# Editing a minibinder against a YokU family protein

The target is a YokU family protein from Bacillaceae.

Target sequence: MECLWCEEEGAETFLNTVYWELPDGSRSIELKNVPSVKCRACGVDYQEEDIIEKIETQLLLVETKQLPSSVNYEDFIKMPRCLKKNYLK

Starting binder: NVTAEVELRARGRTRTVEITFARSAAEKIVRRIREEPHLLVDSKGRGAVNGEFARAAEELRITLRDN

Structure prediction before any mutation:
Amino acid sequence: MECLWCEEEGAETFLNTVYWELPDGSRSIELKNVPSVKCRACGVDYQEEDIIEKIETQLLLVETKQLPSSVNYEDFIKMPRCLKKNYLK
Amino acid sequence: NVTAEVELRARGRTRTVEITFARSAAEKIVRRIREEPHLLVDSKGRGAVNGEFARAAEELRITLRDN
């Protein structure tokens, strides 16, 4: 696939561990097994925009006080959303 | 390899993220950082910036160093 960053061919999907800052900037959490892309040409690891949007939307809608410091991506995406935050979507 | 240290300022806060890449890609990557900073999620570092903060950034500074 074409790399988002360098535009060369040779990017491939893989599962990666990433660190994501909470919306309020108070801390970062470790997300394990996130669908990610790595580029053989430039060496950058990244997430495609749909994955970034899923993570950021979930972070806005869950109760962040209940987030562990490290969580598997699939478990994170399945976390219950706060009812008040859900009215925003 | 080259490392870009990217400093973003938004909402009275400053965040720094580092991204490392092949030297041959540096021009394209630096340009991409300036155009789409919301793609700066530090997948291997600590203190990563989130995409909403990056979209709000009013000032962006890039410093390059060789590894």

Every structure and binding verdict here comes from computation rather than experiment.

## Step 1: N50F

The binder's N50 sits in a loop, where it rests against target E21 and hydrogen-bonds to the backbone of target L22. The call on N50F: predicted binding is far better, and this becomes the running best.

F50 lies across the target's L22, P23, E56, L59 and L60, with a backbone hydrogen bond to E21. That patch is largely nonpolar, so a broad ring probably covers it better than a small amide can. Binder A48 also gains backbone pairing with target Y19, and binder K28 a salt bridge to target E7.

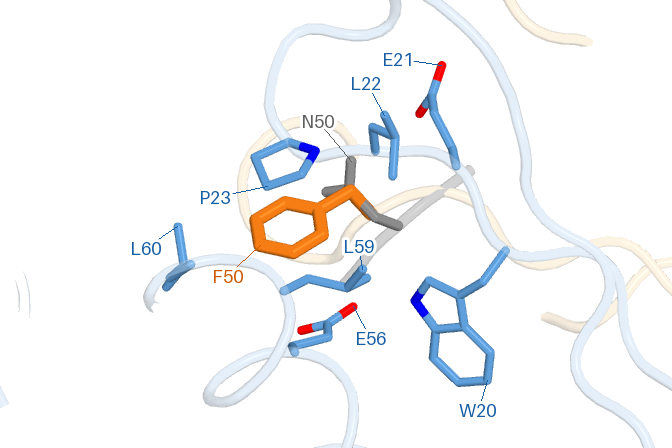
N50F near target L22, P23, E56, L59 and L60, with the old side chain in gray, the new one in orange and target residues in blue. Only one of the repeated predictions is pictured each time, with dashes for its possible hydrogen bonds; the text counts only contacts that most of the models share.

## Step 2: F50M

This edit swaps the ring lying on the target's L22, P23, L59 and L60 for a flexible methionine. The effect of F50M on predicted binding is strongly negative.

M50 only grazes target W20 and E56, and binder R46 loses its backbone pairing with target Y19. Being hydrophobic is evidently not enough here; the flat, rigid shape of phenylalanine probably matters too.

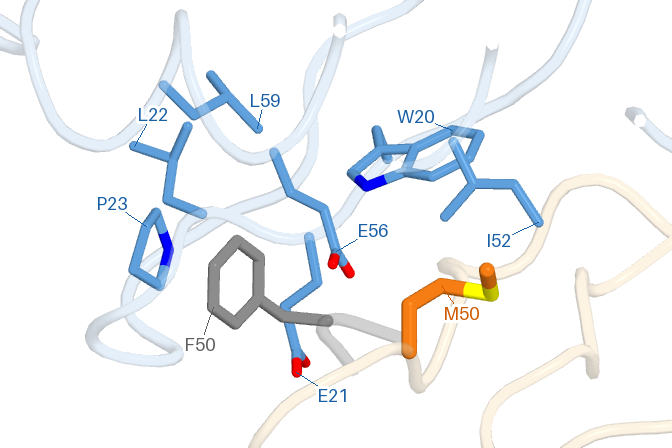
F50M, with target residues including W20, L22, P23 and E56.

## Step 3: F21M

Binder F21, on strand 2, packs against target C42. With F21M, binding drops sharply, per the model.

M21 makes only glancing contact with target C42 and V44, and binder L40 comes off target W5. The ring may both cover C42 and brace nearby binder side chains, a job a floppier residue would do less well.

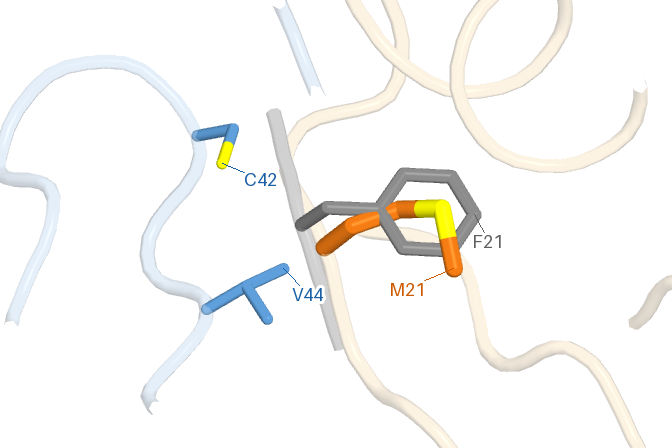
F21M beside target C42 and V44.

## Step 4: F21Y + A48S

Binder F21 is still the ring on target C42. Binder A48, on strand 3, packs on target W20 and pairs through its backbone with target Y19 and E21. The call on F21Y + A48S: far worse predicted binding.

Y21 hardly reaches target C42 and V44. S48 keeps the W20 packing and hydrogen-bonds to W20 and the E21 backbone, but the backbone-to-backbone pairing is gone. Either the looser fit at C42 or the disturbed strand pairing could be responsible, since both edits add a hydroxyl at once.

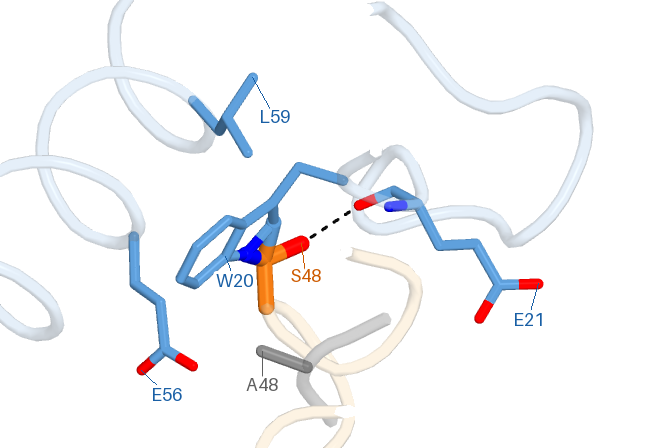
A48S near target W20 and E21, with the old binder laid onto the new pose.

## Step 5: R15Y

On strand 2, binder R15 forms a salt bridge with target E21. The modelled effect of R15Y on binding is strongly negative.

Y15 finds no stable partner. Binder R46 takes over the salt bridge to E21, but gives up its hydrogen bond to target N16 and its backbone pairing with target Y19. This suggests that E21 favors a positive partner, and that borrowing one from elsewhere has a cost.

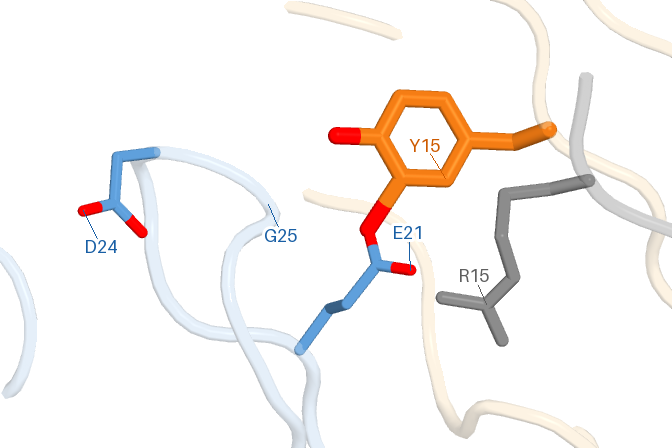
R15Y, with target E21, D24 and G25.

## Step 6: I19F + K28W

Binder I19, on strand 2, packs against target V44. Binder K28, on helix 1, lies on target C6, hydrogen-bonds to its backbone and forms a salt bridge with target E7. With I19F + K28W, binding falls steeply, per the model.

The prediction gives no trustworthy pose, so there are no new contacts to read. Both edits add bulk and K28W removes a well-matched charge, but the cause remains open.

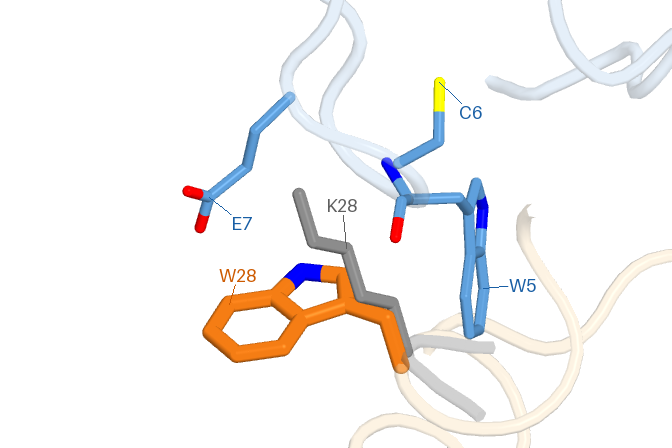
K28W, with target W5, C6 and E7.

## Step 7: I29M + E36K

Binder I29, on helix 1, packs on target W5 and C42, while the binder's loop residue E36 sits near the like-charged target E49. The call on I29M + E36K: predicted binding is worse.

M29 keeps W5 but trades C42 for V44. K36 just brushes W5 and forms no salt bridge with E49. Binder K28 also loses its bridge to target E7, and binder R32 its packing on target L4. Relieving the repulsion apparently does not make up for these losses, though the two edits cannot be judged separately.

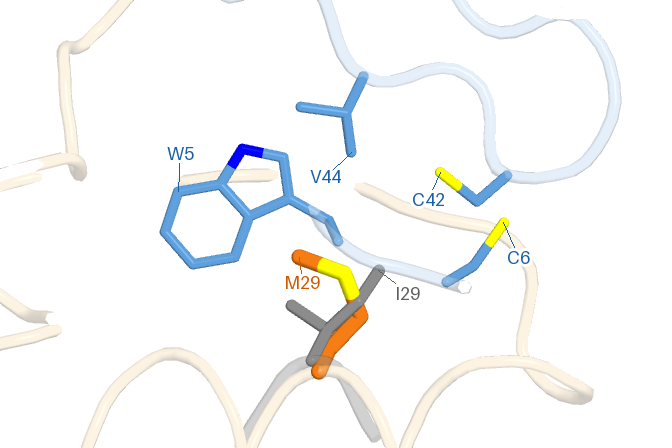
I29M among target W5, C6, C42 and V44.

## Step 8: V41Y

Binder V41 is a loop residue in only faint contact with target V18, D45 and Q47. The effect of V41Y on predicted binding is negative.

Y41 does pack on V18, but binder R46 loses its bonds to target N16 and Y19, and the bridge from binder K28 to target E7 goes too. The larger ring may win its local contact by shifting the rest of the binder.

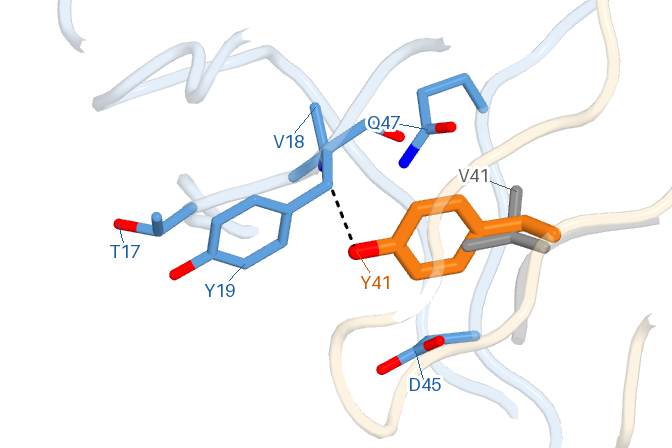
V41Y near target V18, Y19, D45 and Q47.

## Step 9: R15Y + I29V

Binder R15 supplies the salt bridge to target E21, and binder I29 spans target W5 and C42. With R15Y + I29V, modelled binding drops sharply.

This time Y15 packs on E21 and hydrogen-bonds to it, a neutral contact that may be a poor substitute for a charge pair. The shorter V29 holds W5 but no longer reaches C42. R15Y already fares badly alone, so this step says little about valine. The running best still carries only N50F.

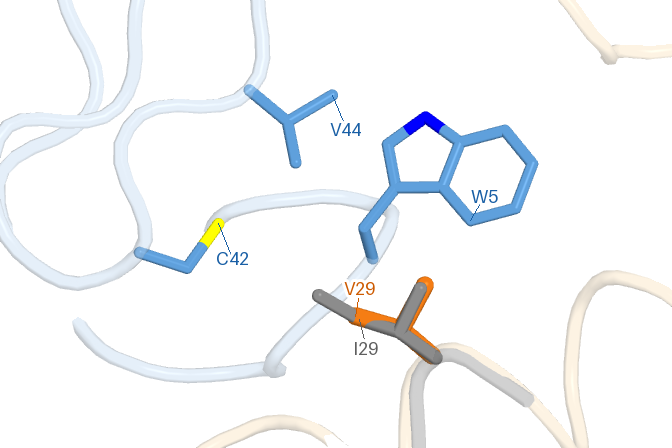
I29V, with target W5, C42 and V44.

## Step 10: R15A + F50Y

These edits replace the binder's partner for target E21 and its ring on the patch around target L22 and L60. The call on R15A + F50Y: far worse in the prediction.

A15 has no lasting contact with the target. Y50 packs on target P23 and E56 and hydrogen-bonds to the E56 backbone, but leaves L22, L59 and L60. Losing the salt bridge and losing the leucine packing are both plausible causes.

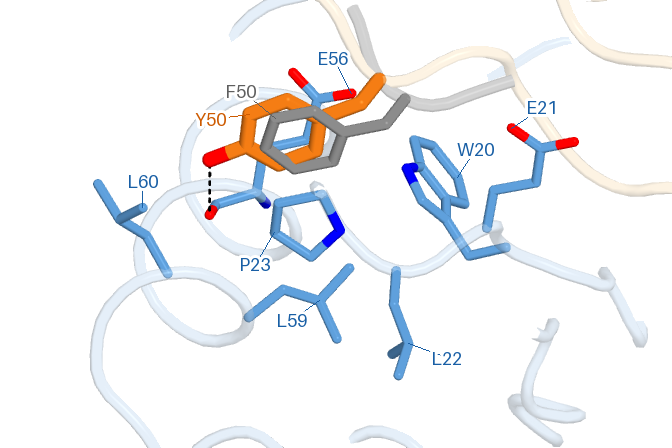
F50Y, with target residues including L22, P23, E56, L59 and L60.

## Step 11: R32M + L39R

Binder R32, on helix 1, packs on target L4 and W5, hydrogen-bonds to the L4 backbone and forms a salt bridge with target E7. The binder's loop residue L39 packs on target L4, W5 and E49. The effect of R32M + L39R on predicted binding is positive, and both edits join N50F in the running best.

M32 keeps the L4 and W5 packing without the polar bonds. R39 leaves W5, stays on L4 and E49, and adds a salt bridge to E49. The pair plausibly sorts the chemistry better, with a nonpolar chain on the tryptophan and a positive charge at the glutamate.

The strand pairing also shifts: binder G47 and V49 now bond to the backbone of target Y19, and binder R46 packs on its side chain instead. Neither edit can take the credit alone.

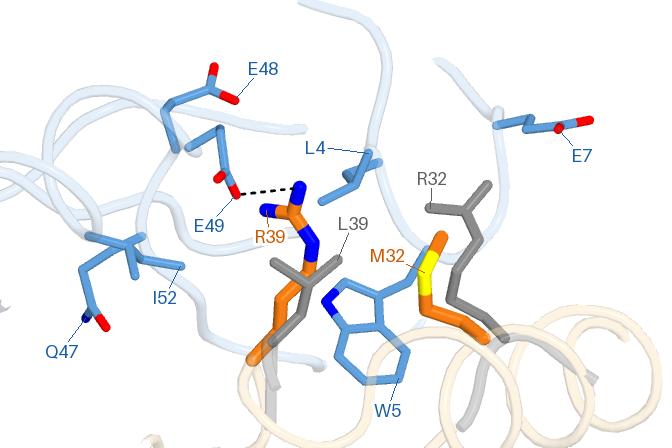
R32M + L39R, with target residues including L4, W5, E7 and E49.

## Step 12: V41N + R46F

Binder V41 skims target V18, D45, Y46 and Q47, and binder R46, also in a loop, packs on target Y19. With V41N + R46F, binding drops steeply, per the model.

N41 packs on D45 and hydrogen-bonds to Q47 and the Y46 backbone, while F46 stays on Y19. However, binder V49 loses its backbone pairing with Y19. That loss, or the removal of a positive charge facing an acidic target, may outweigh the new hydrogen bonds.

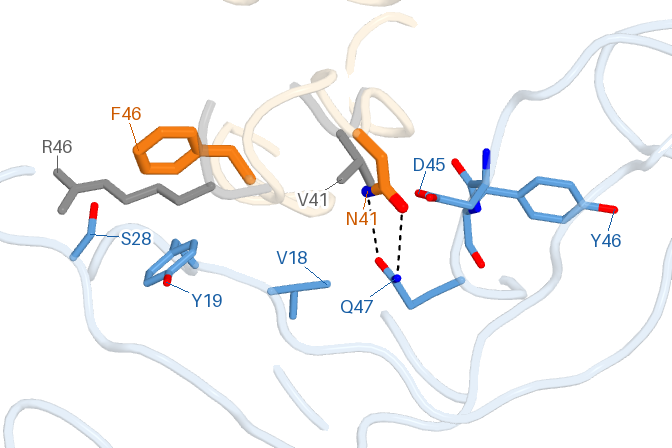
V41N + R46F, with target residues including Y19, D45, Y46 and Q47.

## Step 13: T20E + E52H

Binder T20, on strand 2, only brushes target C42 and G43. Binder E52, on helix 2, packs on target P23 but sits near the like-charged target E56. The call on T20E + E52H: better predicted binding, so both edits enter the running best.

H52 packs on P23 and E56 without the charge repulsion. E20 remains marginal, skimming target C42, G43 and V44. Relief of the repulsion is the more obvious explanation, but E52H is not tested alone.

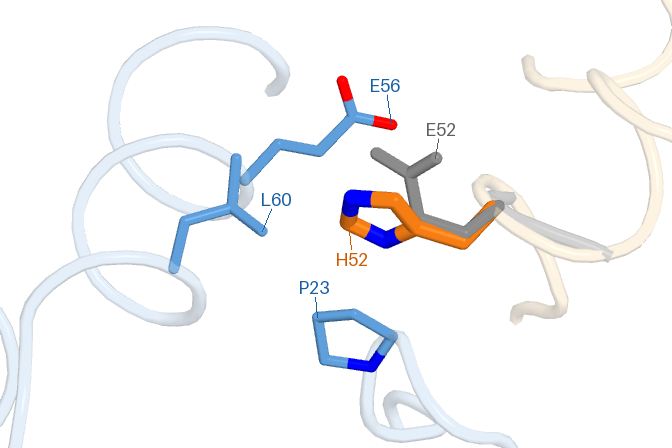
E52H beside target P23, E56 and L60.

## Step 14: E20T + S43D

Binder E20 lightly touches target C42, G43 and V44, and the binder's loop residue S43 grazes target D45. The effect of E20T + S43D on modelled binding is strongly negative.

The restored T20 again brushes C42 and G43, and D43 has no consistent contact. An aspartate near target D45 may be repelled, or E20 may matter more than it appears to. The contacts do not explain a drop this large.

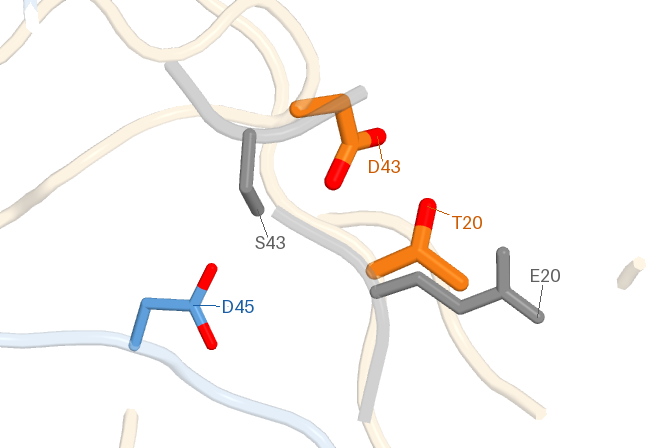
E20T + S43D, with target D45.

## Step 15: F21Y + F50L

In the running best, binder F21 now only skims target C42 and V44, and binder F50 packs just on target E21. With F21Y + F50L, binding falls sharply, per the model.

Y21 makes the same faint contacts as F21, and L50 hardly touches E21. Such small changes do not account for the result. The phenylalanines may also support the binder's own shape, which would fit the poor showing of every design that replaces either.

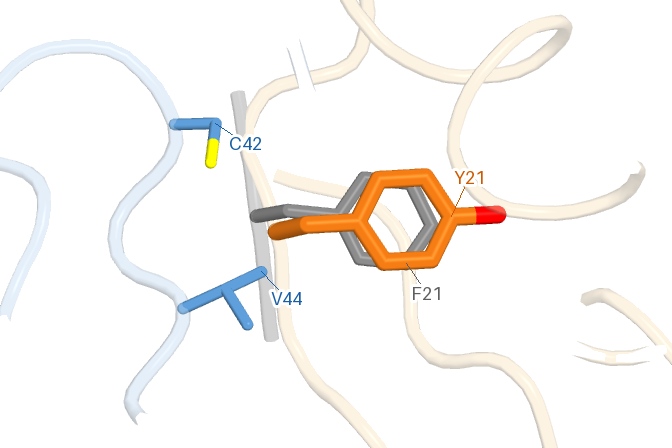
F21Y beside target C42 and V44.

## Step 16: M32K + G47I

Binder M32 packs on target L4 and W5, and binder G47, on strand 3, pairs with the backbone of target Y19. The call on M32K + G47I: predicted binding is far worse.

K32 packs on W5 and E7 and restores the L4 backbone bond and E7 salt bridge that arginine made, but loses the L4 packing. I47 keeps the Y19 pairing, while binder V49 comes off target V18 and binder H38 off target I52. Lysine may suit this nonpolar spot less well, or isoleucine may crowd the strand.

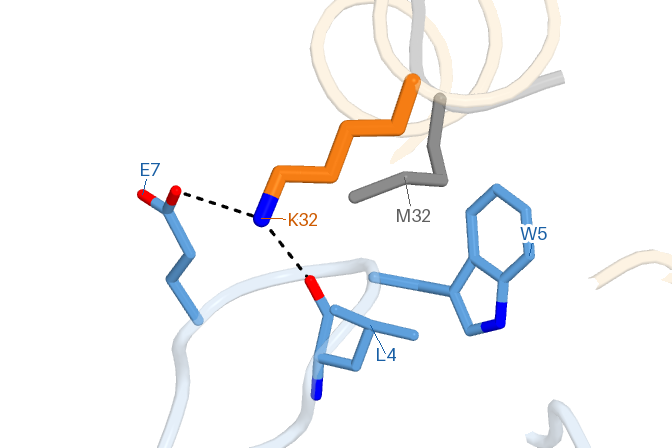
M32K, with target L4, W5 and E7.

## What this target wants from a binder

The best design overall comes from step 13 and carries T20E + R32M + L39R + N50F + E52H. It is predicted to bind far better than the start, with a confidently modelled interface.

Final binder: NVTAEVELRARGRTRTVEIEFARSAAEKIVRMIREEPHRLVDSKGRGAVFGHFARAAEELRITLRDN

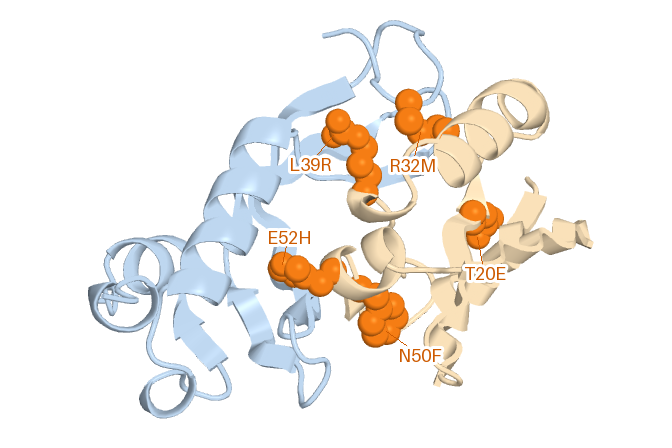
The final complex, with the target in pale blue, the binder in pale orange and side chains that differ from the start as orange spheres.

The predictions favor nonpolar cover around target L4, W5, C42 and V44, supplied by binder I29, M32, I33 and L40. They also favor backbone pairing, from binder A22 to target C42 and from binder G47 and V49 to the target strand carrying Y19 and E21.

Around these contacts, the target's acidic residues appear to want positive partners. Binder R15 meets target E21, K28 meets E7, R39 meets E49 and R55 meets E56. Histidine at binder position 52 looks preferable to glutamate beside target E56, though that edit arrives together with T20E.

Phenylalanine is favored at binder positions 21 and 50. F50 gives the clearest single gain, although its final contacts are more modest than its first. Methionine is predicted to be much poorer at either position, as is tyrosine at position 15.

The predictions argue against removing the charge at binder position 15, adding a large ring at position 41, or accepting new side-chain bonds at the expense of strand pairing. With less certainty, since these edits come in pairs, they also discourage bulky aromatics at positions 19 and 28, a branched side chain at 47, and an acid near target D45.